Engineer: The target is molybdopterin-guanine dinucleotide biosynthesis protein B from Paenibacillus.

Target sequence: MKDTPMPSTIDRQHTPVVIQIVGYKNSGKTTLIGALLQHWSTQGKKVAVIKHDAHEFQMDHAGTDTYAHTQAGAAAIAISSATRTAIIEQHSSTLEELISRFEVGYDLILVEGFKQAHYPKIVIVADEQGISLVHELVQVKWVYNRYSSSISSNLKEITFIDAEKDGIITIIHELENYIEAQGEH

Starting minibinder: MTREELRAEMLDLLDQALDAIGGAGPLNLSLEVEGIPVISTADAPTLDEARAIFREQIEEHVDENFGPEAR

This is the structural model for those sequences.
């Protein structure tokens, strides 16, 4: 093999590690994601963020509102300059399709939302509603607990982290261990 | 690059992209400014509503990249 050692498609895993971060609005997702991005930036890792807002717009005012639809233009548009790129596409995508777009060149993908998807999850708990997510969702690996009441779990595979007791340092450590284990198989 | 510069650049790109696509419904937006990437999705019945969703997502992403403002 004569080229640089890493054609991306045959690495130990050219697919980046995917971690979902799930929590209700105002649960502290932005603060946690910011700390994670800062940490991995200092480690020289390339991290992408996928954001999903399943904000369904429903007009349920019979006789008062109509949906306004603009005419569809191109199915996709790309805008590029020396320091700025935008690509917009008009179609529905699954999380798997979005992740595949970062298949090359990224070490980690942080996914905000898509809570029904089956990737490893951090669930941020800031109130009792957040506790129900821990029991309802699959692949919950970590609970980042900002709800100061006692939280106990009968689930043996979930690590509970007290956000007020070195929570950021602890979750970073947990994720580093997880990521390392993925590279070993 | 400052927080306000990133915010302004990403919002400008969003506006250009939405104006060019010309249609609503399910949209996937990928932005990169000065090496800072984000992918956002929205499914809204109008471009104005999609724009509002994407603007909120961009504001969150800016906060994530620069840390919380000084409270």
């Amino acid at each position: 093999m004569k080229d640089t050692p890493m054609p991306s498609t045959i690495d130990r895993q050219h697919t980046p590690v995917v971690i979902q971060i799930v929590g209700y609005k105002n649960s502290g997702k932005t603060t946690l994601i910011g700390a994670l991005l800062q940490h991995w930036s200092t480690q020289g890792k390339k991290v992408a963020v996928i954001k999903h807002d399943a904000h369904e717009f429903q007009m349920d005012h019979a006789g008062t509102d109509t949906y306004a639809h603009t005419q569809a233009g191109a199915a996709a548009i790309a805008i590029s300059s020396a320091t700025r790129t935008a690509i917009i596409e008009q179609h529905s995508s699954t999380l798997e399709e979005l992740i595949s777009r970062f298949e090359v060149g990224y070490d980690l993908i942080l996914v905000e939302g898509f809570k029904q998807a089956h990737y490893p999850k951090i669930v941020i708990v800031a109130d009792e509603q957040g506790i129900s997510l821990v029991h309802e969702l699959v692949q919950v690996k970590w609970v980042y607990n900002r709800y100061s009441s006692s939280i106990s779990s009968n689930l043996k595979e979930i690590t509970f982290i007290d956000a007020e007791k070195d929570g950021i340092i602890t979750i970073i450590h947990e994720l580093e261990n997880y990521i390392e284990a993925q590279g070993e198989h | 690059m400052t927080r306000e510069e990133l915010r302004a650049e990403m919002l400008d790109l969003l506006d250009q992209a939405l104006d060019a696509i010309g249609g609503a419904g399910p949209l996937n937006l990928s932005l990169e400014v000065e090496g800072i990437p984000v992918i956002s999705t929205a499914d809204a019945p109008t471009l104005d509503e999609a724009r509002a969703i994407f603007r909120e997502q961009i504001e969150e992403h800016v906060d994530e990249n620069f840390g919380p403002e000084a409270r």

Analyst: Every structure and binding outcome here is predicted, not measured.

Engineer: What does the first step, E34D with E64A, do to the binder?

Analyst: Computed binding goes down sharply. Loop residue E34 had a backbone hydrogen bond to target T83, while E64, in helix 2, lay against target T30 and I33 and formed a salt bridge with K51. Alanine cannot supply that charge, but the variant has no reliable pose, and neither substitution can be blamed alone.

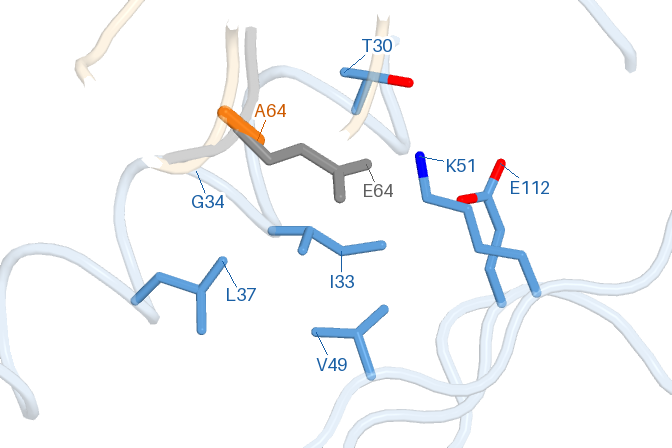
E64A near target T30, I33 and K51, with the old side chain gray, the new one orange and target residues blue. Dashes in these pictures mark polar contacts in a single prediction; the description keeps to bonds found in a majority of the models.

Engineer: And E32Y with E64W?

Analyst: The pair is predicted to bind far more weakly, again without a trustworthy pose. E32, in strand 1, paired with the backbone of target T85. Both replacements are bulky and uncharged, and the loss of E64's salt bridge is a shared suspect.

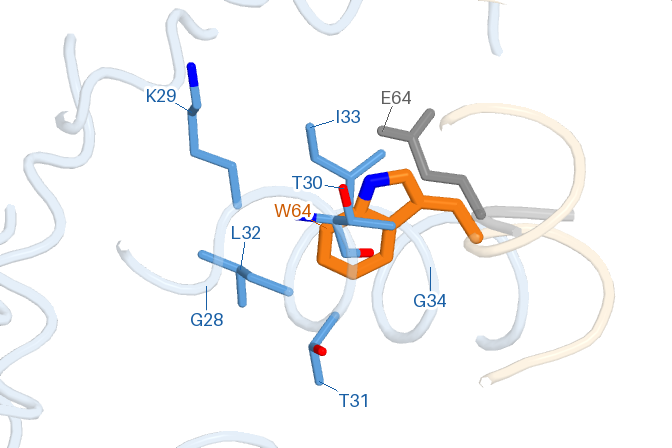
E64W overlaid on the template's pose, near target T30, T31 and I33.

Engineer: What about P45Q?

Analyst: Predicted binding is essentially unchanged, so the template stays. This loop position loses a backbone hydrogen bond to target H69, and glutamine only grazes target H61 and Y67. That bond seems dispensable.

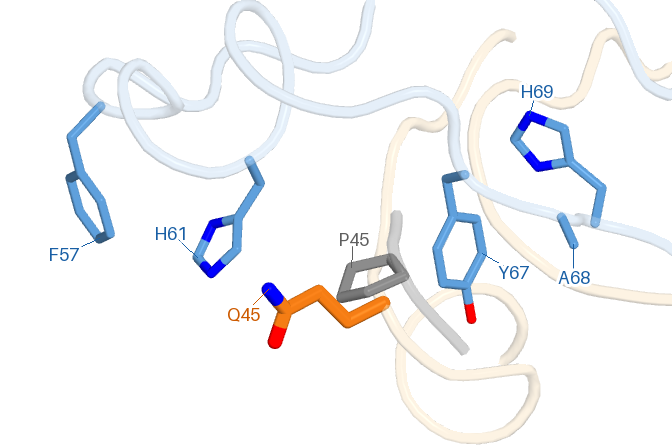
P45Q beside target H61, Y67 and H69.

Engineer: How does S30L fare?

Analyst: It is predicted to strengthen binding and becomes the template. Leucine keeps the strand 1 backbone pairing with target I87 and also reaches F102. Covering hydrophobic surface that serine could not reach plausibly helps.

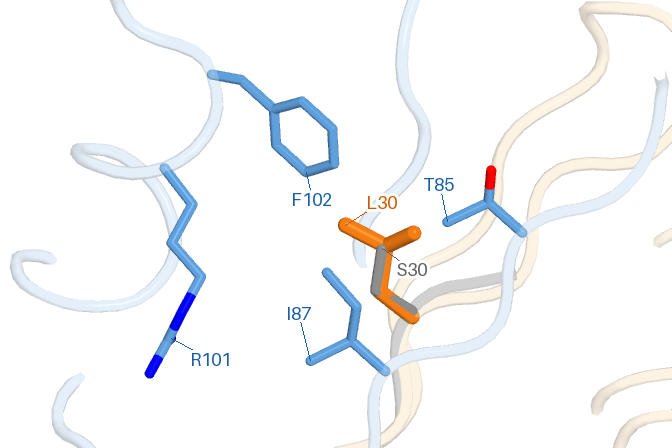
S30L near target I87 and F102.

Engineer: What happens with P68E?

Analyst: Computed binding goes up, and E68 joins the template. Neither residue at this loop position holds a steady target contact. Elsewhere, binder L13 and Q16 settle against target I79, while binder D12 loses its salt bridge to R84. The contacts give no clear explanation.

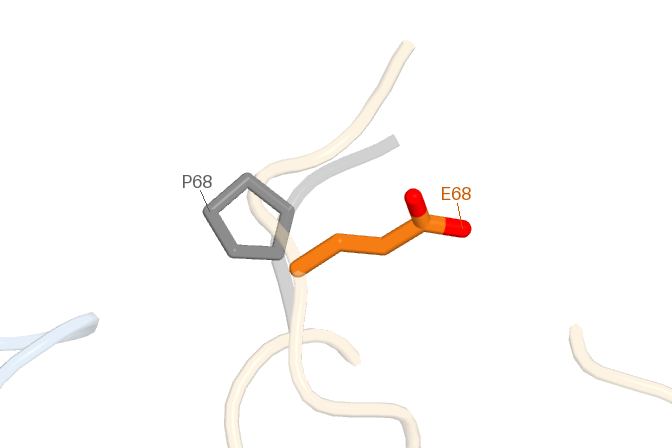
P68E, with no target residue close enough to draw.

Engineer: And A24Q, L27R and E56G together?

Analyst: They make a much poorer predicted binder. Q24, in a loop, gains a backbone hydrogen bond to target Q90, and R27 meets target I88 and Q90 as leucine did. Position 56 has no steady contact either way. A charge against I88 or a glycine loosening helix 2 could be costly, but their effects cannot be separated.

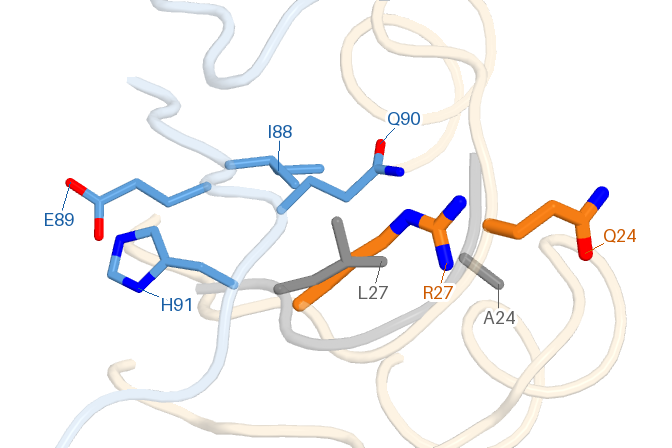
L27R and A24Q near target I88 and Q90.

Engineer: What does E64M do on its own?

Analyst: It is predicted to destabilize the complex greatly. Methionine lies against target I33, L37 and K51, but gives up T30, G34 and the salt bridge to K51. Glutamate's charge appears valuable despite the nearby target E112, which also fits the alanine and tryptophan variants.

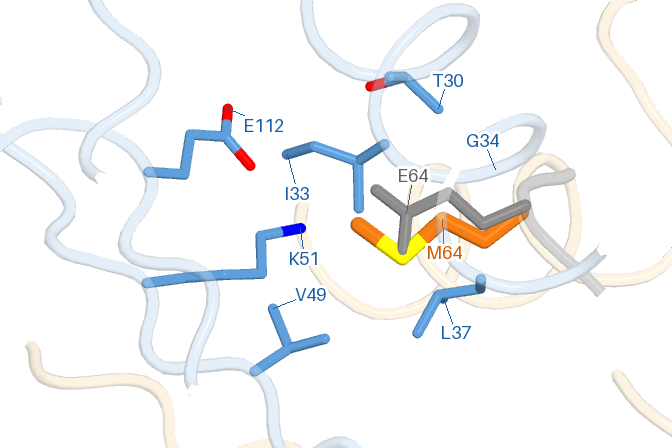
E64M among target T30, I33, L37, K51 and E112.

Engineer: How about P26I?

Analyst: Computed binding falls steeply, and no dependable pose emerges. In strand 1, P26 paired with the backbone of target H91 and rested against H91 and S92. Its ring may hold the backbone in a shape that suits this pairing.

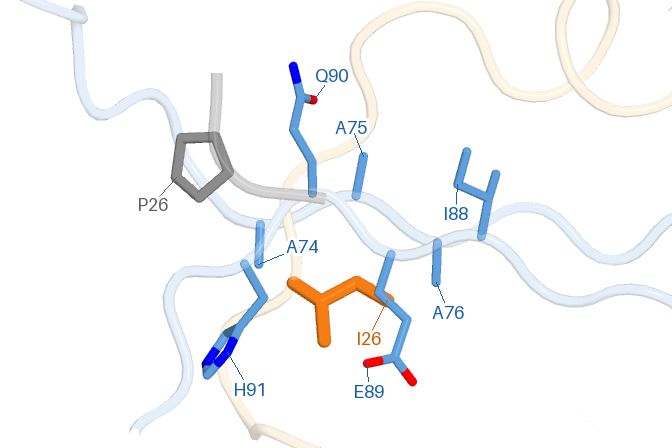
P26I overlaid on the template's pose, near target Q90 and H91.

Engineer: And I39V?

Analyst: It is predicted to weaken binding. Valine preserves the strand 2 backbone bonds to target V49 and K51, but touches I50 and F102 where isoleucine reached L98, R101 and F102. The shorter side chain probably fills this largely hydrophobic patch less well.

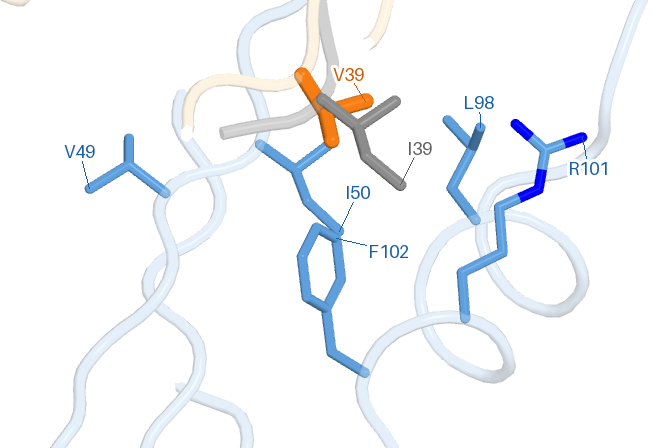
I39V near target I50, L98, R101 and F102.

Engineer: What comes of E49D?

Analyst: The variant is a poorer predicted binder. Neither residue has a steady target contact, though binder L13 and Q16 lose touch with target I79. Aspartate favors helices less than glutamate, so an indirect effect through helix 2 is possible.

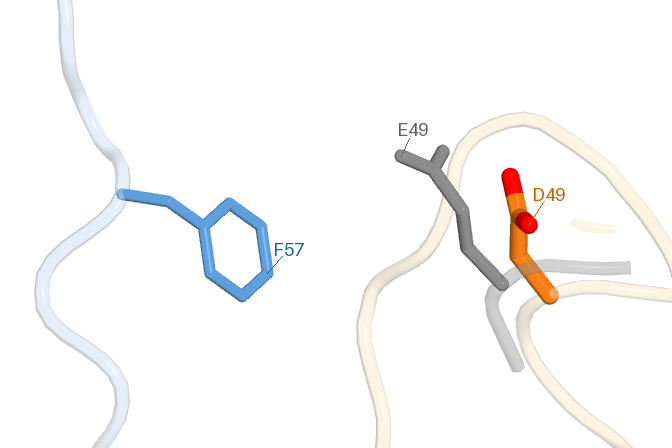
E49D with target F57.

Engineer: And the same substitution at position 32, E32D?

Analyst: That is also predicted to bind more weakly. The backbone hydrogen bond to target R84 gives way to pairing with T85, and binder L13 leaves target I79. Aspartate is a poor strand former, which might disturb the local fit.

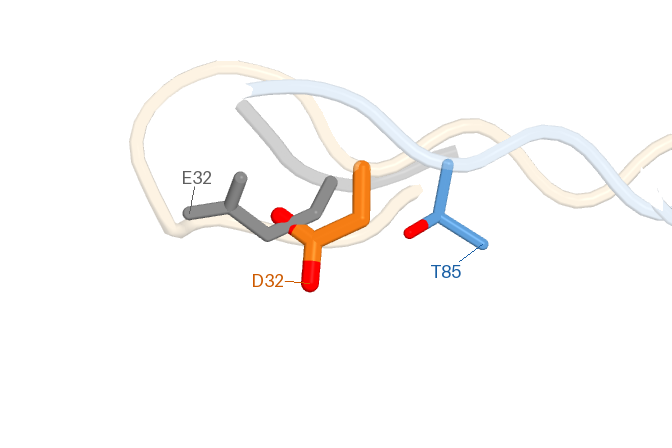
E32D beside target T85.

Engineer: What about P26Y with I36M?

Analyst: Computed binding drops a long way, with no credible pose. The proline by target H91 is gone, as is the strand 2 isoleucine against target L37. Replacing P26 was already costly alone, so methionine's share is unknown.

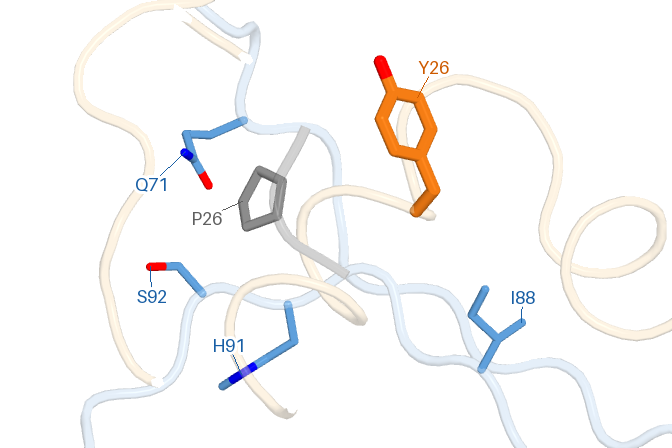
P26Y overlaid on the template's pose, near target H91 and S92.

Engineer: How do Q16R and N65F fare?

Analyst: Together they are predicted to stabilize the complex, and both enter the template. R16, in helix 1, keeps its contact with target I79 and adds a hydrogen bond to the backbone of S80, a job suited to arginine's long reach. Position 65, in helix 2, has no steady contact before or after. The new bond may help, but neither substitution is isolated.

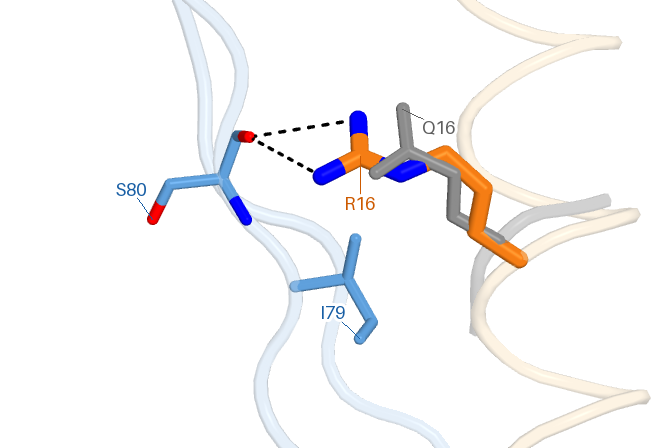
Q16R beside target I79 and S80.

Engineer: And L27F with I36T?

Analyst: This is a far poorer predicted binder. F27 still meets target I88 and Q90, whereas T36 only skims target L37 and the V47 to V49 stretch. A smaller, polar residue may leave that hydrophobic surface poorly covered, though phenylalanine's bulk could also matter.

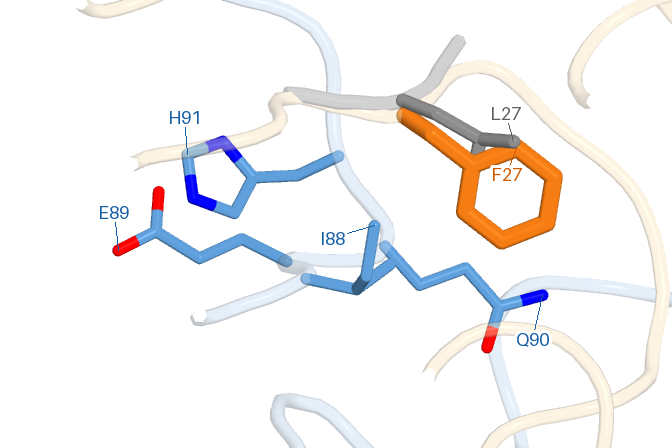
L27F near target I88 and Q90.

Engineer: What about L30S, S40M and E68P?

Analyst: Computed binding stays about level, and the template is unchanged. S30 keeps its backbone pairing but loses leucine's side-chain contacts, by now with target I87 and E89. M40, in strand 2, leans on target K51, which serine hardly reached, and position 68 only brushes target T31 either way. Methionine may offset the two reversions, or those earlier gains may matter less here.

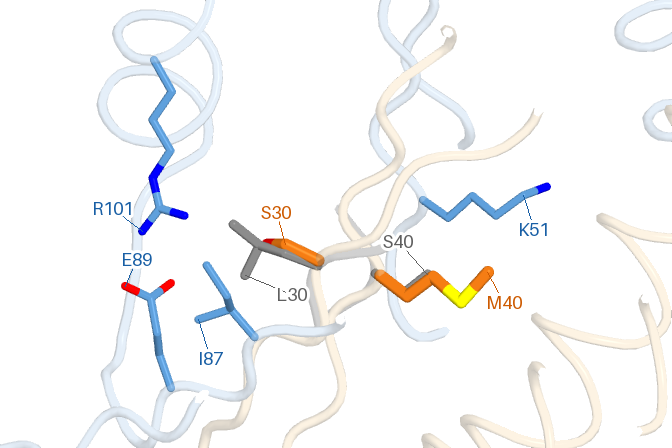
L30S and S40M near target K51, I87 and E89.

Engineer: And G23D, V38S and S40M?

Analyst: The combination is predicted to bind more tightly and becomes the template. Loop residue D23 loses glycine's backbone hydrogen bond to target Q90, and S38 gives up most of valine's contact with target V49 and K51. M40 again lies against K51, plausibly covering the nonpolar stem of the lysine, although it cannot be credited alone.

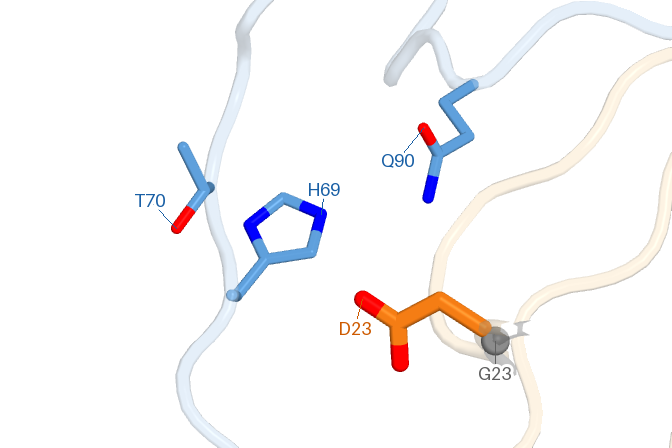
G23D near target H69, T70 and Q90.

Engineer: Which design is best overall?

Analyst: This template, which carries Q16R, G23D, S30L, V38S, S40M, N65F and P68E. It is a far better predicted binder than the start, with a confidently modelled interface in which F65 now touches target L37.

Final sequence: MTREELRAEMLDLLDRALDAIGDAGPLNLLLEVEGIPSIMTADAPTLDEARAIFREQIEEHVDEFFGEEAR

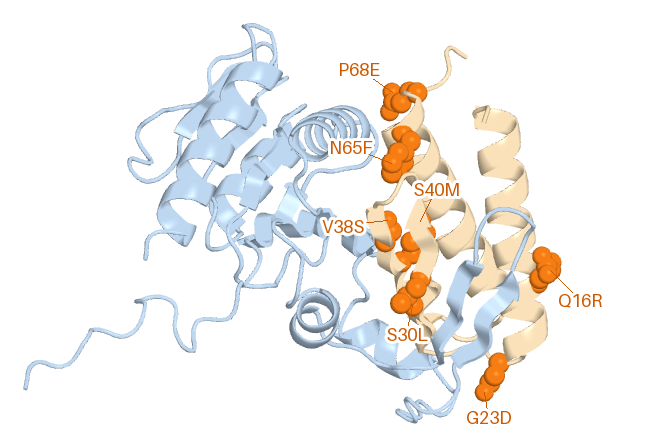
The final complex, with the target pale blue, the binder pale orange and side chains that differ from the start as orange spheres.

Engineer: What does this target want from a binder?

Analyst: The predictions favor backbone pairing along two target strands: binder P26, N28 and L30 with target H91, E89 and I87, and binder P37, I39 and T41 with target V49 and K51.

Around that frame they favor hydrophobic side chains. Binder L13, A17 and I21 cover target I79, A86 and I88, and isoleucine at 39 reaches target L98 and F102. Leucine at 27 and isoleucine at 36 seem worth keeping, while leucine at 30 helps in at least one setting. Methionine at 40 and arginine at 16 look useful, though both arrive with other substitutions.

For charge, they favor glutamate at 64 facing target K51, in a model where binder E60 also pairs with K51 and binder E9 with target R84. They disfavor removing the charge at 64, replacing P26, trimming I39 to valine, and shortening E32 or E49 to aspartate.